Interviewer: Which surface does this minibinder cover?

Designer: A patch of strands, flanked by a helix and a loop, on endoribonuclease YbeY from Chloroflexota. All structures and binding effects here are computed, not measured.

Interviewer: The target sequence is: MSQENIIVNVIVTPKTKNKVNPSIIKHAAQATLRAEGKTRASLSVKVTDDQEMQLLNKTYRNTDSTTDVLAFNQDYIDPETDLLYLGDIVISYEQAKLQADEHKWAVHEECALLTIHGTLHLLGYDHSNPEEKDEMWNKQNNILRCVMISGMEDSA

The starting binder is: SERKRRLEEELKEVLLEVEEAAKEKGDPEIRANPEAVYRLFVPHMSEKRLEFNIQRFKRMLEEVRAR

Here is the predicted structure of the unmutated complex.
């Protein structure tokens, strides 16, 4: 019988390491993969600053790039783990904080949402039309709710 | 380690060559250009991942140059 093996690598920079909760990001990606039936996969999430994000945006000017999160499919079998490596998610801390303030919630909640969003993109979801946007939004909200409930129970 | 550092430098060099070759072909809209992202992740890769990705991008470089 196959068992679940989900590996999420969360990377922070010296500038962001005390400002984010890597455990919430890891849970958000794991919950997304579980919800989508991807129980043998891996991916990475880096929380970085606007300067690195701006450099990435210069490189990919013709892609659908926001300044808050980017997702890059890699889709290869990782030679170290033998898992499908889905790809990389990069989050700007400054944009996440601005959006968290607009949403009137904590920055770790916004990082969880952006992680879910990026993970769904790695899995092939898109929001290029209204139907896809609504479907993706509903999935994101459902998964986020589960992550926030589980996080509260773990902290007790 | 010294070997890991050499692999990191080799991967970064190959990534730069792919980027330059794509620009020379006048194809700036190659969507799957993961080289910039890998620069952010290279310091965190194991030697096995570095070796694998060096070969992966060398194959991509050959394909770009052949066009």
């Amino acid at each position: 019988m196959s068992q679940e093996n989900i590996i999420v690598n969360v990377i922070v920079t010296p500038k962001t390491k005390n400002k984010v909760n890597p455990s919430i990001i890891k849970h958000a990606a794991q919950a997304t993969l579980r919800a989508e039936g991807k129980t043998r996969a891996s991916l990475s999430v880096k929380v970085t600053d606007d300067q690195e994000m701006q450099l990435l945006n210069k490189t990919y000017r013709n892609t659908d790039s926001t300044t808050d999160v980017l997702a890059f499919n890699q889709d290869y079998i990782d030679p170290e783990t033998d898992l499908l490596y889905l790809g990389d998610i990069v989050i700007s801390y400054e944009q996440a904080k601005l959006q968290a303030d607009e949403h009137k919630w904590a920055v770790h909640e916004e990082c969880a949402l952006l992680t879910i969003h990026g993970t769904l993109h790695l899995l092939g979801y898109d929001h290029s039309n209204p139907e896809e946007k609504d479907e993706m939004w509903n999935k994101q909200n459902n998964i986020l709710r589960c992550v926030m409930i589980s996080g509260m129970e773990d902290s007790a | 380690s010294e070997r890991k550092r050499r692999l990191e430098e080799e991967l970064k060099e190959v990534l730069l060559e792919v980027e330059e070759a794509a620009k020379e072909k006048g194809d700036p809209e190659i969507r799957a250009n993961p080289e910039a992202v890998y620069r952010l992740f290279v310091p965190h890769m194991s030697e096995k991942r570095l070796e694998f990705n060096i070969q992966r991008f060398k194959r991509m470089l050959e394909e770009v140059r052949a066009r």

In binder helix 3, Arg49 forms salt bridges with target Asp78 and Glu80, while Arg56 contacts target Gln74 and Tyr76. Should I prioritize R49I+R56E?

Designer: No, predicted binding falls. No reliable pose emerges, but losing positive charge beside an acidic patch probably hurts.

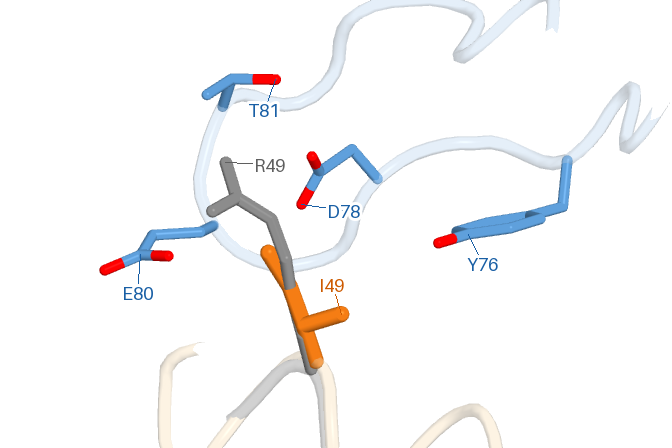
R49I overlaid on the earlier pose, with the old side chain gray, the new orange, and target Tyr76, Asp78, Glu80 and Thr81 blue. The close-ups each come from a single predicted structure, whose polar contacts are dashed; the text goes by what most predictions agree on, which may be fewer bonds.

Interviewer: Binder His44 rests on target Ile11, and binder Asn53 hydrogen-bonds to target Tyr76. True or false: H44A+N53S weakens binding.

Designer: True, it is predicted to weaken. Its placement is uncertain; the shorter side chains may miss their partners.

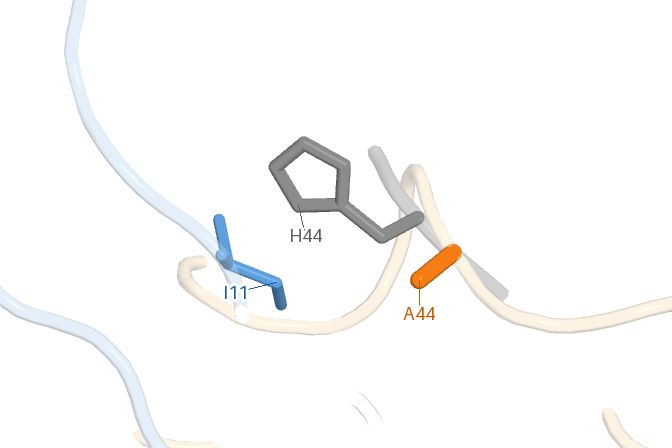
H44A beside target Ile11.

Interviewer: In binder helix 2, Val37 touches target Phe72, Tyr38 meets target Gln74 and Tyr76, and Leu40 meets target Glu52, Leu56 and Val90. Would V37W+Y38G+L40Y outperform the current lead?

Designer: No, it is expected to underperform. Without a dependable pose, I can only suspect crowding, or glycine loosening the helix.

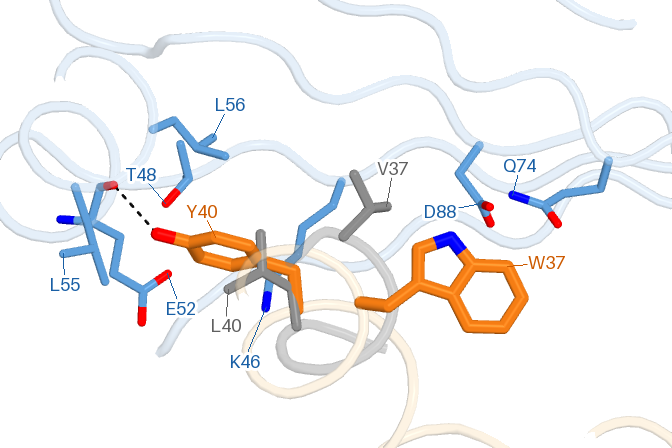
L40Y and V37W near target Glu52, Leu56, Gln74 and Asp88.

Interviewer: Binder Phe41 lies against target Ile11, Ser44, Lys46, Asp88 and Val90. Is F41Q+R56Y, which also replaces target Gln74's arginine partner, worth prioritizing?

Designer: No, predicted binding drops sharply. The pose is unresolved, but polar glutamine probably covers those strands poorly.

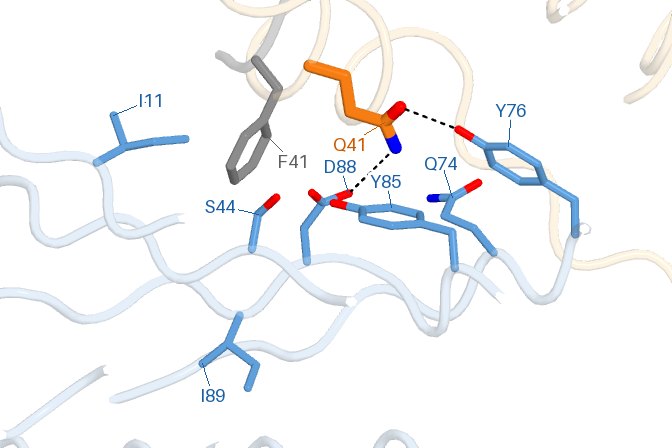
F41Q near target Ile11, Ser44 and Asp88.

Interviewer: Binder Glu35 has no steady partner, Leu40 touches the target helix, and Ser46 hydrogen-bonds to target Glu80. True or false: E35V+L40Y+S46A weakens binding.

Designer: True, as modelled. No trustworthy pose results; tyrosine's bulk or the missing serine hydroxyl could be responsible.

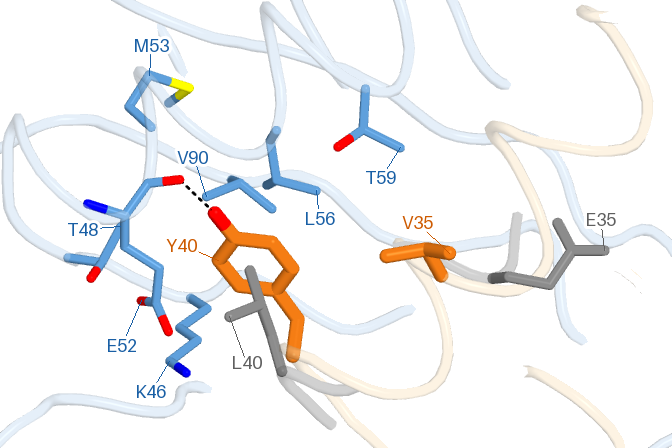
L40Y and E35V with target Lys46, Glu52, Leu56 and Thr59.

Interviewer: F41D+H44M+R49N replaces two contacts with target Ile11 and the bridges to target Asp78 and Glu80. Would it beat the current lead?

Designer: No, it is predicted to bind far worse. Its position is unclear, though aspartate might repel target Asp88.

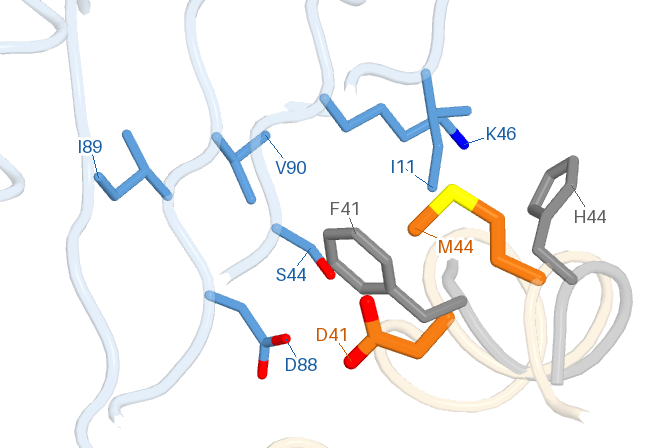
F41D and H44M overlaid on the earlier pose, near target Ile11, Lys46 and Asp88.

Interviewer: Binder Arg31 grazes target Tyr60, and binder Arg49 holds those salt bridges. Should I prioritize R31Q+R49Q?

Designer: No particular reason; predicted binding is about the same, so the lead stays. Binder Gln31 meets target Asn73, while binder Gln49 hydrogen-bonds to target Asp78 and touches its Pro79 and Glu80, perhaps offsetting the lost bridges.

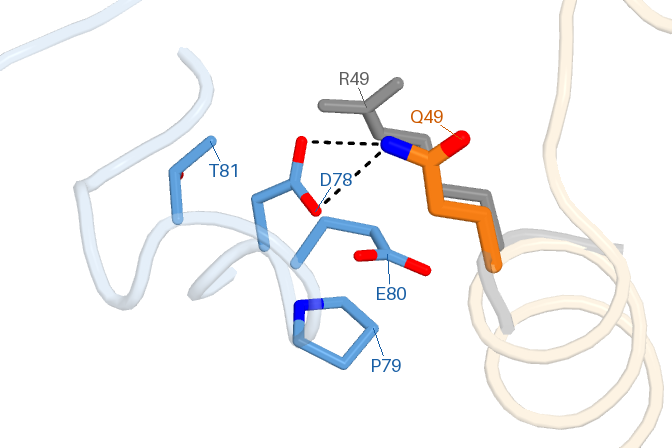
R49Q beside target Asp78, Pro79 and Glu80.

Interviewer: Binder Phe52 rests on target Tyr76 and Pro79. F41Y+R49W+F52M replaces it, the ring on the strands and the bridging arginine. Is this candidate weaker?

Designer: Yes, much weaker in the prediction. No pose is convincing; one possibility is that the strands cannot accommodate an added hydroxyl.

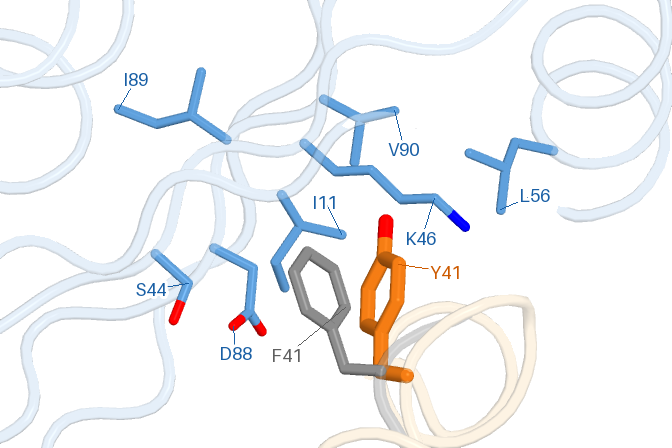
F41Y overlaid on the earlier pose, near target Ile11, Ser44, Asp88 and Val90.

Interviewer: H44Y+F52S changes the rings touching target Ile11, Tyr76 and Pro79. True or false: it would outperform the current lead.

Designer: False, it is expected to underperform. The new contacts are uncertain, but serine probably cannot replace phenylalanine's broad nonpolar surface.

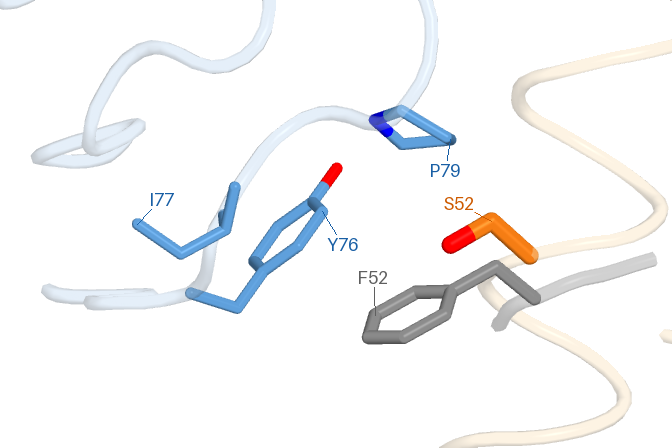
F52S beside target Tyr76, Ile77 and Pro79.

Interviewer: Binder Leu40 touches target Leu56, Asn53 bonds to target Tyr76, and Gln55 lacks a steady partner. Should I prioritize L40F+N53L+Q55E?

Designer: No, computed binding falls. With no settled pose, crowding and a lost hydrogen bond are only guesses.

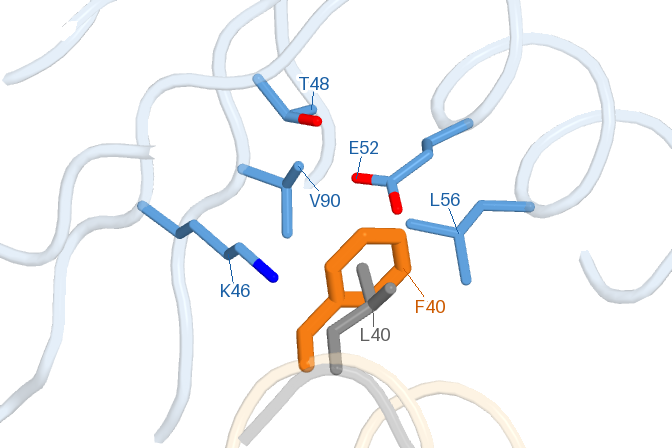
L40F near target Glu52, Leu56 and Val90.

Interviewer: Binder Pro34 brushes target Gln74, Glu35 has no regular contact, and Tyr38 touches target Gln74 and bonds to its Tyr76. True or false: P34L+E35L+Y38T weakens binding.

Designer: False, predicted binding is much stronger, and this becomes the current lead. Binder Thr38 hydrogen-bonds to target Gln74, while the leucines make little contact. That bond may help, as may removing proline, but no change is isolated.

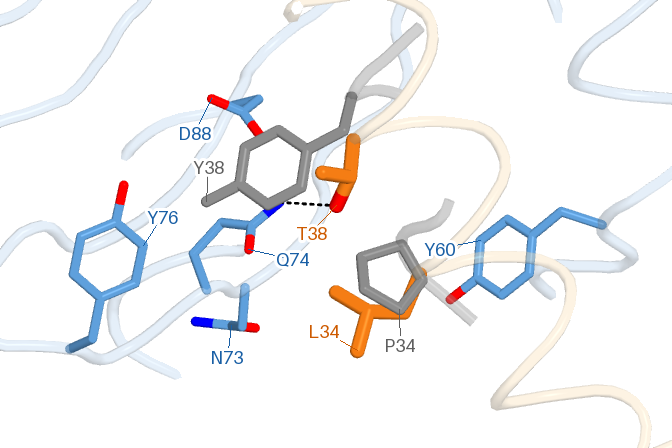
Y38T and P34L near target Asn73, Gln74 and Tyr76.

Interviewer: In this lead, Pro28 has no steady contact, Val37 touches target Phe72 and Asp88, and Leu40 touches target Glu52 and Leu56. Would P28F+V37G+L40A outperform it?

Designer: Yes, it is predicted to, and all three changes carry forward. The new residues only skim the target, but binder Glu29 gains a salt bridge to target Arg61, and binder His44 reaches target Lys46. Smaller side chains may let the helix settle closer.

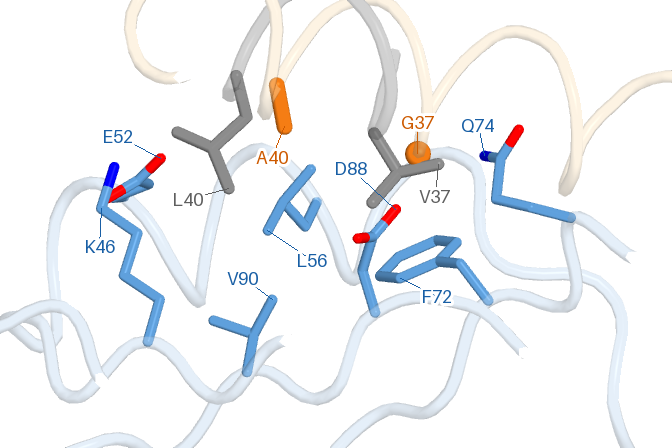
L40A and V37G near target Lys46, Leu56 and Phe72.

Interviewer: Binder Glu29 holds that bridge, Phe41 covers the strands, and Lys48 bonds to target Pro79's backbone. Should I prioritize E29H+F41V+K48D?

Designer: No, predicted binding falls steeply. Binder His29 disengages, Asp48 loses the backbone bond, and Val41 keeps only target Ile11 and Asp88. Valine seems too small, and aspartate may be unwelcome near the acidic loop.

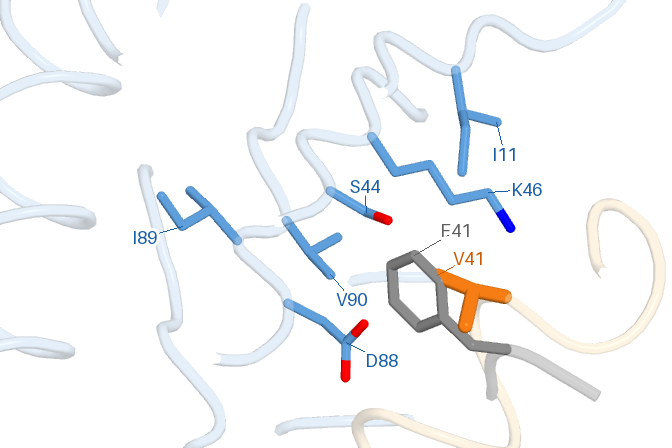
F41V near target Ile11, Lys46, Asp88 and Val90.

Interviewer: Binder Ala32 touches target Arg61, Phe41 sits on the strands, and Arg56 bonds to target Gln74. True or false: A32P+F41M+R56Q weakens binding.

Designer: True, by a large predicted margin. The pose is unreliable; proline may distort the helix, and flexible methionine may substitute poorly for a flat ring.

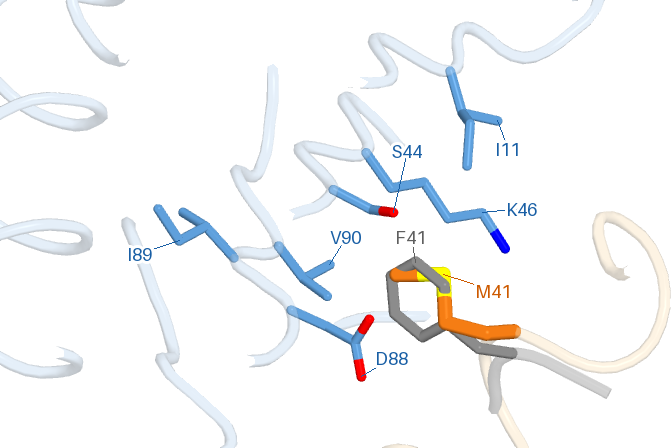
F41M near target Ile11, Ser44 and Val90.

Interviewer: Binder Leu34 brushes target Asn73 and Gln74, while binder His44 and Asn53 hydrogen-bond to target Lys46 and Tyr76, respectively. Would L34M+H44F+N53E outperform the current lead?

Designer: No, it is expected to underperform. Binder Met34 gains a backbone bond to target Gln74, and binder Glu53 still bonds to target Tyr76. However, binder Phe44 cannot hydrogen-bond to target Lys46, and the bridge to target Arg61 disappears, perhaps outweighing the gains.

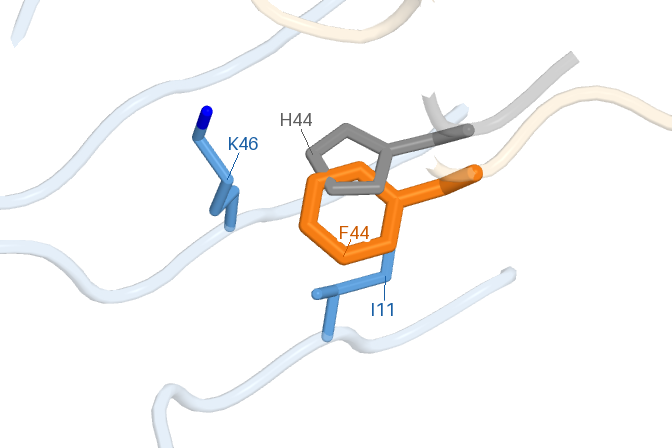
H44F beside target Ile11 and Lys46.

Interviewer: Binder Asn33 touches target Tyr60 and bonds to its Arg61 backbone; binder Leu34 grazes target Asn73 and Gln74. Should I prioritize N33D+L34Q?

Designer: Yes, predicted binding rises, so both changes stay. Binder Asp33 touches target Phe72 and takes over the salt bridge to target Arg61, while binder Gln34 makes a backbone bond to target Gln74. Binder Glu19 and Phe28 gain target Tyr60, though binder Asn53 loses its bond. The new charge pairing and fuller cover of that tyrosine may explain the gain.

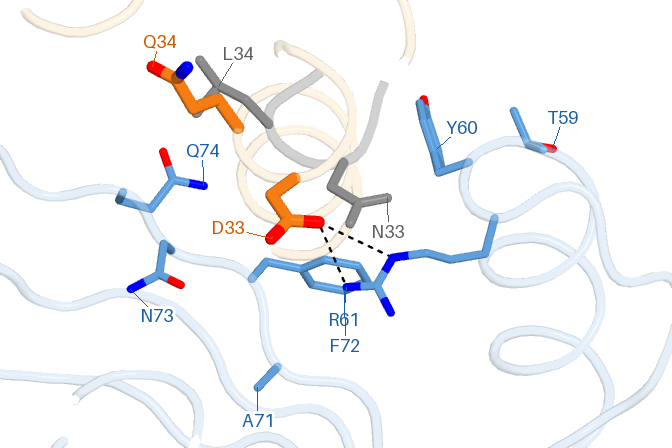
N33D and L34Q near target Tyr60, Arg61, Phe72 and Gln74.

Interviewer: Which candidate is best overall?

Designer: That one, combining P28F+N33D+P34Q+E35L+V37G+Y38T+L40A, is predicted to bind far better than the start. Its sequence is: SERKRRLEEELKEVLLEVEEAAKEKGDFEIRADQLAGTRAFVPHMSEKRLEFNIQRFKRMLEEVRAR

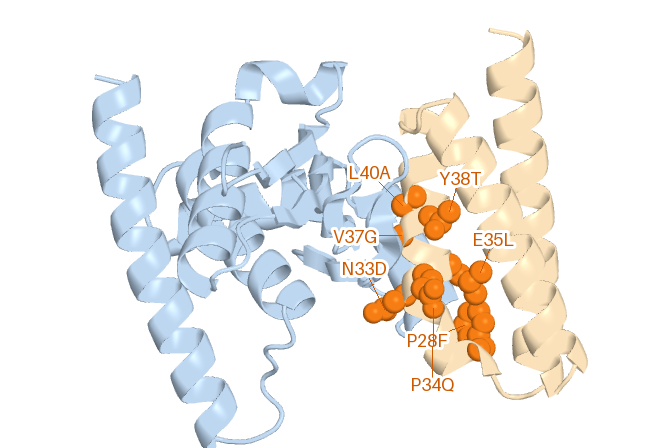
The final complex, with the target pale blue, the binder pale orange and changed side chains as orange spheres.

Interviewer: What does this target want from a binder?

Designer: The predictions favor binder Phe41 on the strands around target Ile11 and Val90, with binder His44 bonding to target Lys46. They favor small residues at binder positions 37 and 40, an acid at 33 facing target Arg61, and nonpolar side chains at 28, 32, 35 and 36 around target Tyr60. Binder Gln34, Thr38 and Arg56 supply hydrogen bonds to target Gln74, and binder Phe52 covers target Tyr76 and Pro79. The acidic loop region suits hydrogen-bond donors or positive charges at binder positions 46, 48 and 49.

They argue against aromatic rings at binder position 40, acids at 48 or 56, and especially replacing Phe41, which accompanies every large predicted loss. Because the changes come in groups, each preference remains an inference.